Client: The target is acyl carrier protein from Mycoplasmatota.

Target sequence: MKNFYNYNMNKSVKEIVLNELKKYTKKSFGENTLLAELNIDSLDLAEIIIEAEEKFGIEIADEELMKVKTINDIILLIEKSKN

Starting minibinder: QEEKRSRRDARKELVNLMRKFERLVEEAAEEGDEEEEEKSKKIEELLKKIIELAQASPGVFFFHLFMELLEKLEKKLKKAQ

A model of the two together, with the target as the first chain:
């Protein structure tokens, strides 16, 4: 059981990213799960990032993409770029 | 703002072409040699377009992405032999 609810009633970047990842794996995952554990490769990551860039109207720096290892890295990177 | 949207469009096209390239190579590996010439031409055309887009701007992540994709596909082609 998640204790979700110190964040507001609007959907968060976290929820959107986690829902999008379901397209790429049927394995259980949380935000600290490594992408490599889910067999998500760089092309899959690129597709996820392109979708997020389009949805949020942002551009994520190439150097930041090289550092992504976990699902939380994706979430934080999108949140940083929105601001 | 217009420049950011143009770069996103170019990156999206590059990623879409890489996925299409992957699918065509995998199909060629599964189907055997008899129809390879037509598929080889399509694969070559996609590769040229991917290289052109990659040279225009994408940087180190997309270079690594493309190299990783090529390594993956090379392994699949060896197993199909």

Consultant: Every structure and every effect on binding described here is computed, not measured in an experiment.

Client: What does E22R do to the binder?

Consultant: E22, on the binder's first helix, sits near another acid, target D41. The design underperforms the start in silico. R22 does form a salt bridge with D41, so the contacts don't explain the loss. The start remains the template, the best design so far, on which substitutions are made.

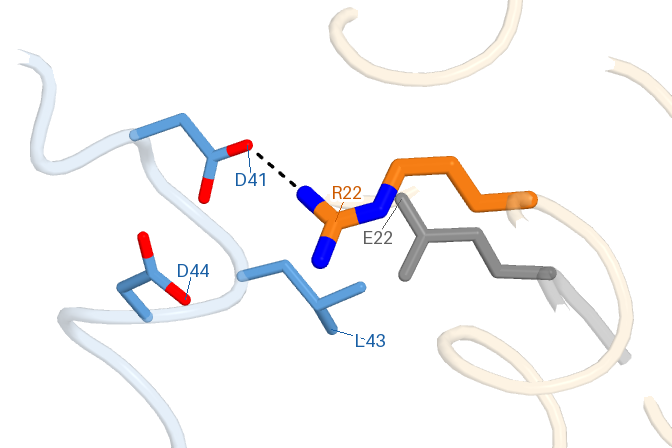
E22R beside target D41, L43 and D44, with the old side chain gray, the new one orange and target residues blue. These views use one predicted model apiece and draw its polar contacts as dashes; the description keeps to bonds found in a majority of the models.

Client: And K12N, on the same helix?

Consultant: Binder K12 rests against target I50 and forms a salt bridge with target E54. In silico, this design underperforms the template. Asparagine still reaches I50, but it is short and neutral, and the lost bridge is the likely cost.

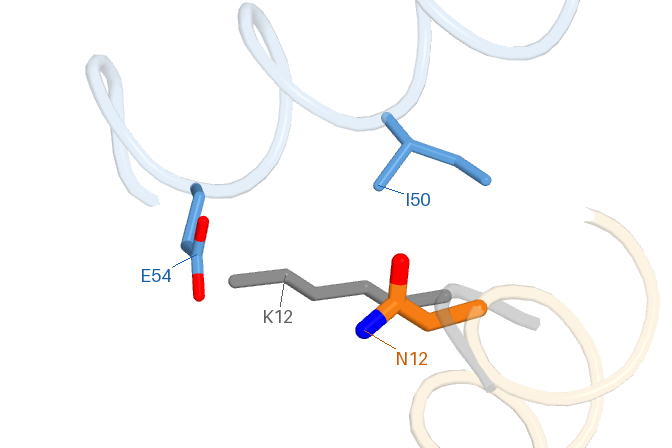
K12N with target I50 and E54.

Client: What about F61L?

Consultant: F61, on the binder's third helix, nestles among target L45, A46, D62, L65 and M66, with a backbone hydrogen bond to D62. The substitution underperforms in silico. Leucine touches only D62 and L65 of that group, and the hydrogen bond disappears. This hydrophobic patch seems to need the broad surface of a ring.

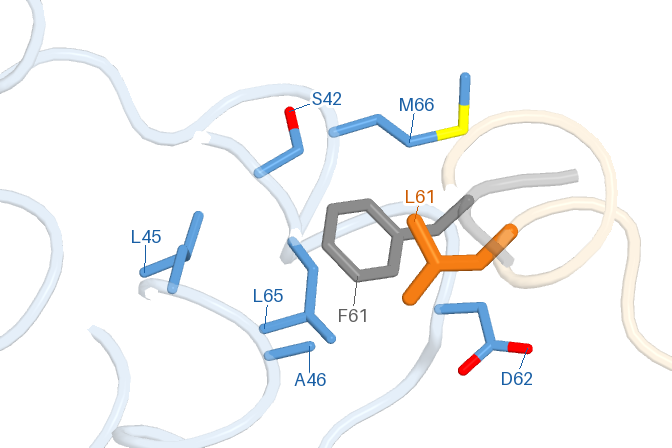
F61L among target S42, L45, A46, D62, L65 and M66.

Client: How does L65V in the binder fare?

Consultant: That third-helix leucine lies against target S42 and L43. The design outperforms the template in silico and takes its place. Valine keeps the same partners, while binder R11 gains a salt bridge with target E59. The smaller side chain may let the helices settle more comfortably, though the local contacts reveal no clear cause.

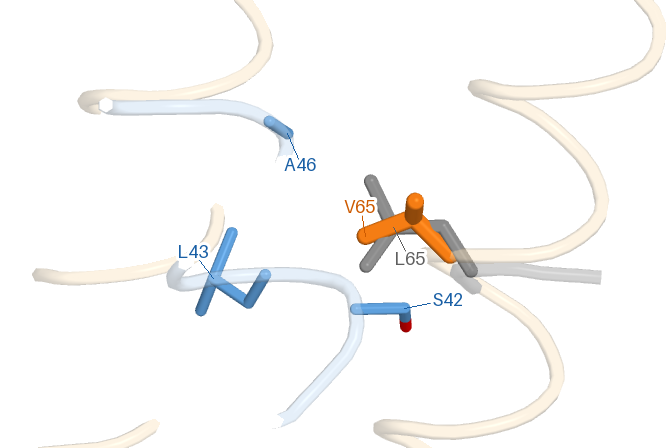
L65V with target S42, L43 and A46.

Client: With V65 carried forward, what does K4D+E68V+K72L do?

Consultant: Binder K4 grazes target E59, while on the third helix E68 hydrogen-bonds to target S42 and K72 pairs with target D41. This design underperforms by a wide margin in silico. The prediction yields no reliable docked arrangement, so there are no new contacts to read. Removing those polar links while adding an acid near E59 could be responsible, but the substitutions cannot be judged separately.

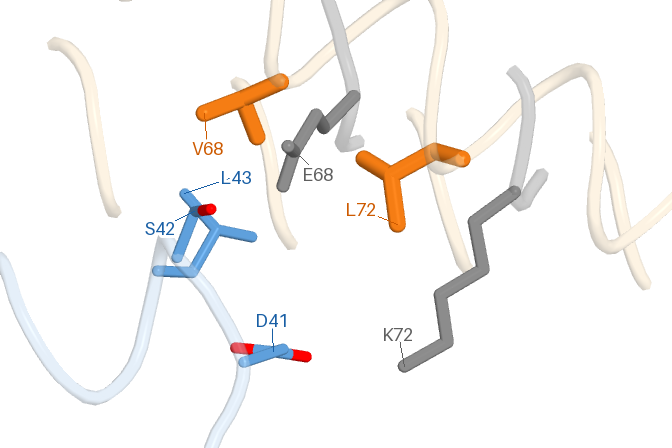
E68V and K72L with target D41, S42 and L43.

Client: And K4R alone?

Consultant: The binder's lysine only brushes target E59. The result is about level with the template in silico. Arginine keeps both the charge and the faint contact, which probably explains why little changes. The template retains K4.

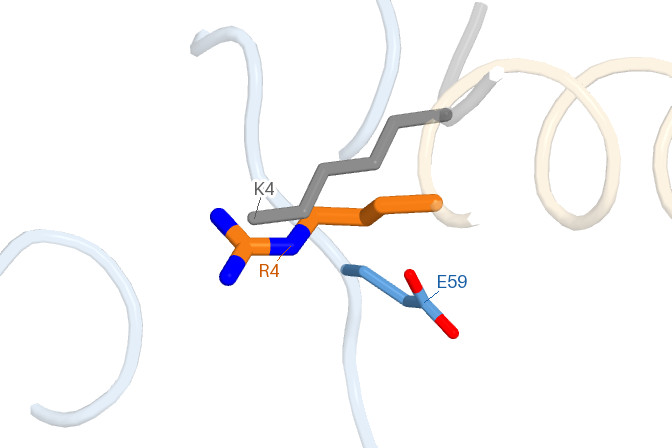
K4R beside target E59.

Client: What about K4R+K12R+R19Y?

Consultant: Binder K4 is near target E59, and K12 contacts target I50 and E54. Binder R19 leans on target L43 and forms salt bridges with D44 and E47. In silico the design roughly matches the template, which stays.

R4 remains peripheral, and R12 keeps the lysine's partners while adding a bridge to target E47. Y19 lies against L43 and E47 and hydrogen-bonds to D44. Elsewhere, binder R11 loses its bridge to E59. Gains and losses may cancel, with R12 perhaps supplying the charge that E47 loses from R19.

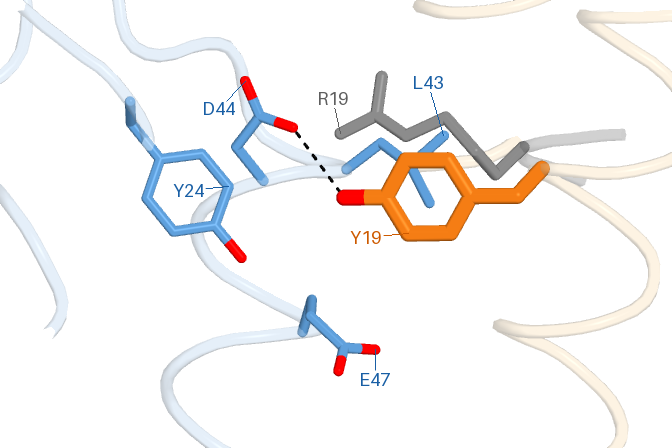
R19Y with target Y24, L43, D44 and E47.

Client: How does M18E+E68M+K72E compare?

Consultant: Binder M18 covers target L43, E68 hydrogen-bonds to target S42, and K72 bridges to target D41. The combination underperforms in silico. E18 and M68 hardly reach the old partners, and E72 puts a negative charge beside D41. Binder F61 also loses its backbone hydrogen bond to target D62. Repulsion and lost contacts are both plausible causes.

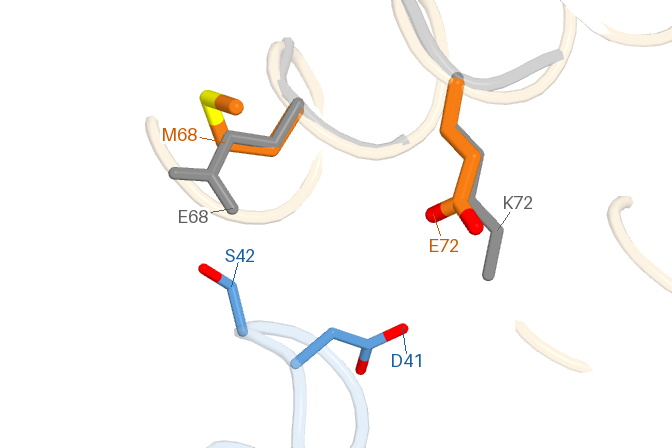
K72E and E68M with target D41 and S42.

Client: What happens with R8K+V60R+F61K?

Consultant: Binder R8 rests on target E53. V60 makes a backbone hydrogen bond to target D62, and F61 fills the patch around target L45, A46, L65 and M66. In silico, the design underperforms the template severely.

The binder shifts: K8 hydrogen-bonds to the backbone of target I58, R60 has no lasting partner, and K61 contacts D62 and bridges to target E63. Abandoning the hydrophobic patch probably matters, given the F61L result, although the other substitutions may contribute.

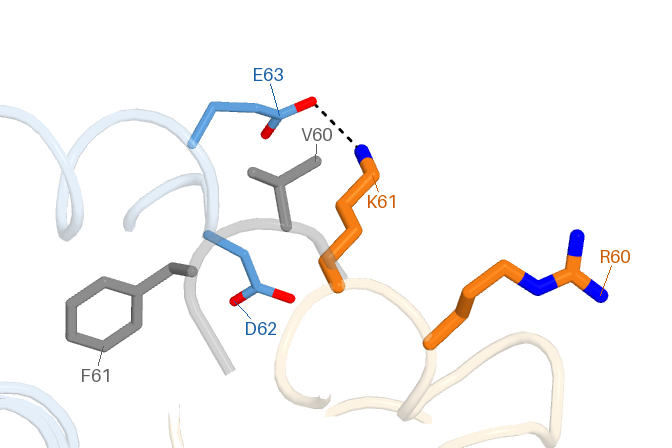
F61K and V60R with target D62 and E63, the old binder overlaid on the new pose.

Client: And R8L+F62I+H64F?

Consultant: Binder R8 touches target E53, while on the third helix F62 meets target I50 and H64 meets target M66. There is no clear difference from the template in silico, so none is kept. L8 lies against target E53 and E59, and F64 adds target S42 to its M66 contact. I62, however, loses I50 and just skims target D62. Added contact in one place may offset a loss in another.

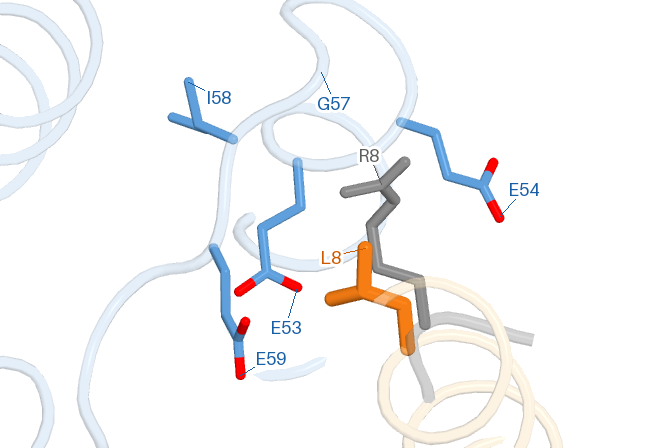
R8L with target E53, E54, G57, I58 and E59.

Client: What does V15N do?

Consultant: V15, on the binder's first helix, sits against target A46, E47 and I50. This substitution underperforms in silico. Asparagine keeps E47 and I50 and hydrogen-bonds to the backbone of target L43, but loses A46. Placing an amide against this largely nonpolar surface probably costs more in shed water than the hydrogen bond repays.

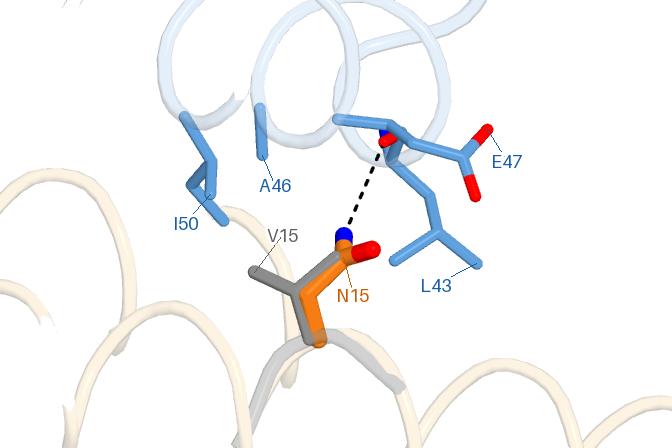
V15N with target L43, A46, E47 and I50.

Client: How about K4R+R8L+R11K?

Consultant: In the template, binder K4 grazes target E59, R8 rests on target E53, and R11 bridges to target E53, E59 and D62. The design outperforms in silico and becomes the template, with all three substitutions carried forward.

R4 now lies along target G57 and E59, and L8 moves onto target I50 and E54. K11 keeps only the E53 bridge but also touches I50, while binder V15 trades target A46 for L43. Better nonpolar cover of I50 may outweigh the lost bridges. K4R alone made little difference earlier, and neither L8 nor K11 is isolated, so the credit belongs to the set.

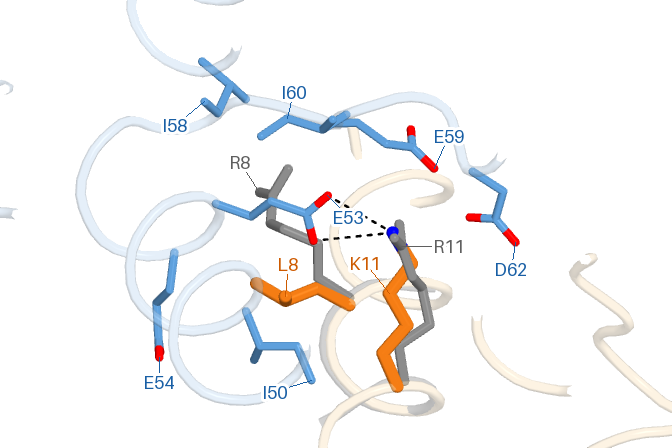
R11K and R8L with target I50, E53, E54, I58, E59, I60 and D62.

Client: From there, what about M18F+R19A+E68A?

Consultant: Binder M18 and R19 both touch target L43, R19 bridges to target D44 and E47, and E68 hydrogen-bonds to target S42. Against the new template, this underperforms in silico. F18 holds on to L43, but the alanines make only glancing contacts, and binder V15 loses L43. The missing polar links are a likely cause. Unlike the earlier tyrosine, alanine at 19 offers D44 no hydrogen bond.

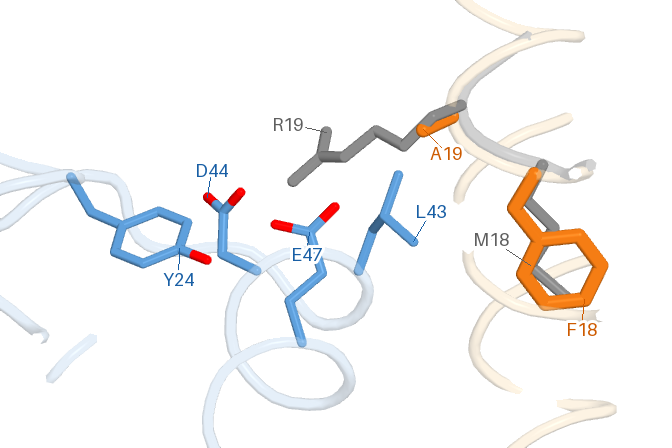
R19A and M18F with target Y24, L43, D44 and E47.

Client: And V60E?

Consultant: Binder V60 touches target M66 and makes a backbone hydrogen bond to target D62. The design holds about even in silico, and V60 stays. Glutamate loses M66 but preserves the hydrogen bond, and binder R4 gains one to the backbone of target G57. The backbone link may matter more here than the valine side chain.

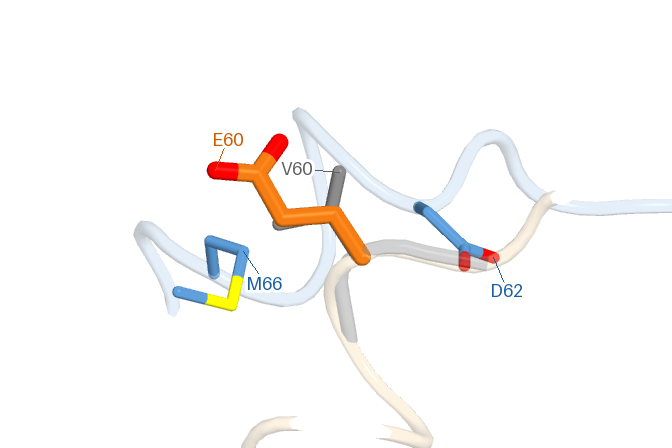
V60E with target D62 and M66.

Client: What is the effect of R4E+R7I+K72M?

Consultant: Binder R4 lies along target G57 and E59, R7 bridges to E59, and K72 bridges to target D41. In silico, the trio underperforms. E4 drifts out of contact, I7 and M72 scarcely reach the acids, and binder F61 loses its backbone hydrogen bond to target D62. Stripping positive charge from both ends of the interface probably hurts against so acidic a surface.

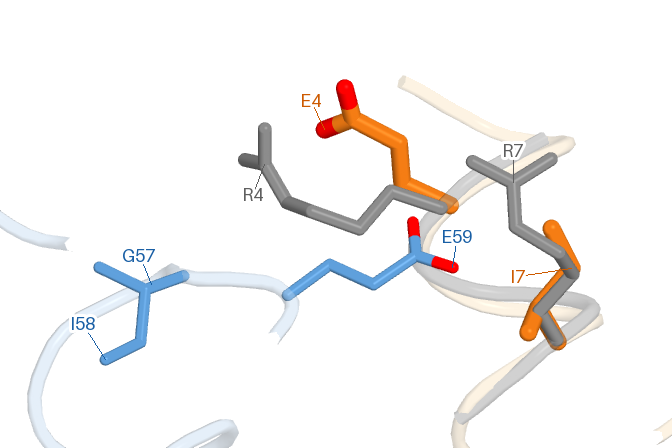
R4E and R7I with target G57, I58 and E59.

Client: What about E2L?

Consultant: E2, near the binder's N-terminus, has no consistent contact with the target. The in silico result is essentially unchanged. Leucine finds no partner either, so the position seems to lie outside the interface, and the template keeps E2.

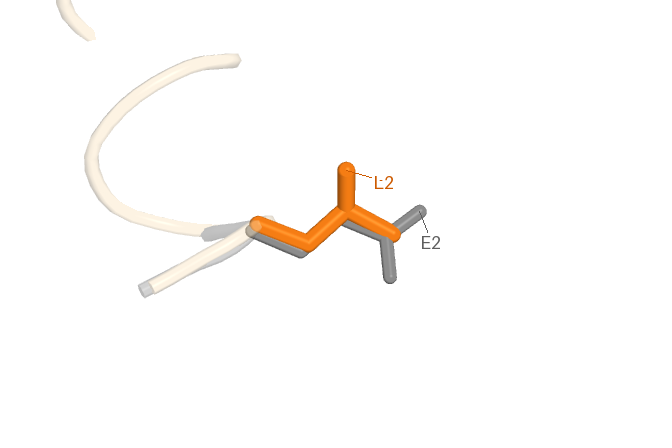
E2L, with no target residue close enough to draw.

Client: How does R19E+V65S+E68N do?

Consultant: Binder R19 touches target L43 and bridges to D44 and E47. V65 sits against target S42 and L43, and E68 hydrogen-bonds to S42. The design underperforms heavily in silico.

E19 now faces the like-charged E47. S65 hydrogen-bonds to the backbone of S42 but loses L43, while N68 preserves its hydrogen bond to S42. Binder F61 again loses its backbone link to target D62. Charge reversal and the uncovering of L43 are the likeliest causes, though neither is isolated.

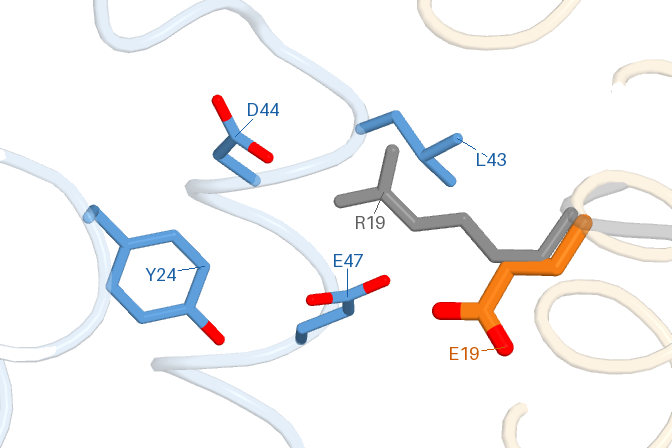
R19E with target Y24, L43, D44 and E47.

Client: And E68D?

Consultant: The binder's glutamate hydrogen-bonds to target S42. This design performs on a par with the template in silico and is not adopted. Aspartate makes the same hydrogen bond, suggesting that a shorter side chain serves when the carboxylate is retained.

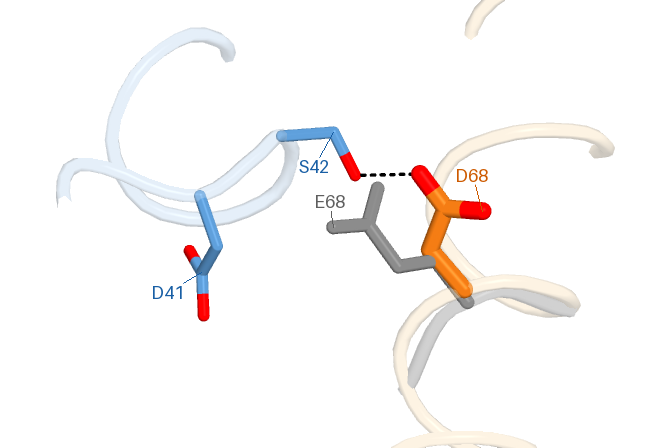
E68D with target D41 and S42.

Client: What does A10I+E26K+H64F do?

Consultant: Binder A10 and E26, on the first helix, have no regular target partners, and H64 touches target M66. In silico the design roughly ties the template, which stays. I10 and K26 remain out of contact. F64 keeps M66 and reaches target S42, as it did before, but that extra contact apparently adds little.

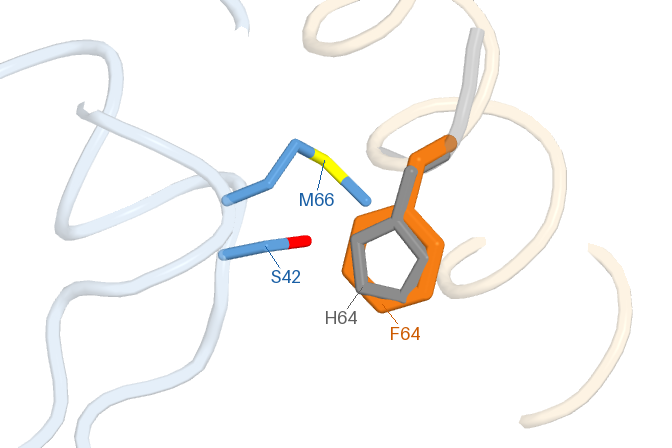
H64F with target S42 and M66.

Client: Which design is best overall?

Consultant: The template carrying K4R+R8L+R11K+L65V, which far outperforms the start in silico and has a confidently predicted interface.

Final sequence: QEERRSRLDAKKELVNLMRKFERLVEEAAEEGDEEEEEKSKKIEELLKKIIELAQASPGVFFFHVFMELLEKLEKKLKKAQ

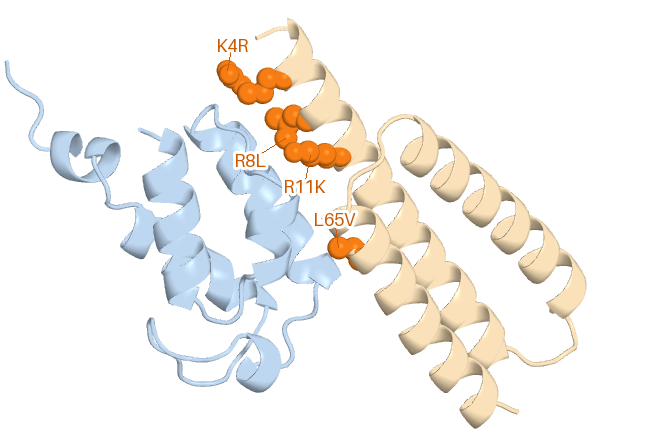
The final complex, with the target pale blue, the binder pale orange and side chains that differ from the start as orange spheres.

Client: So what does this target want from a binder?

Consultant: The predictions favor a nonpolar core bordered by positive charges. At the core, they favor phenylalanine at binder 61 for the patch of target L45, A46, L65 and M66, with backbone hydrogen bonds from binder 60 and 61 to target D62. Valine suits binder 15, against target L43, E47 and I50, and beats leucine at binder 65, against target S42 and L43. Binder L8 and K11 help cover target I50, though their support comes only from a combination with R4.

Around the edge, the favored design pairs binder R4 and R7 with target E59, K11 with E53, R5 and K12 with E54, R19 with D44 and E47, and K72 with D41. Binder 68 keeps a hydrogen bond to target S42, using glutamate or aspartate. Binder 2, 10, 26 and 64 appear tolerant of the changes tried.

The predictions disfavor shrinking binder F61, making V15 polar and neutralizing K12. On the weaker evidence of combined substitutions, they also disfavor acids at binder 4, 19 and 72, facing the target's own acids. A new salt bridge is no guarantee of better predicted binding, as E22R shows.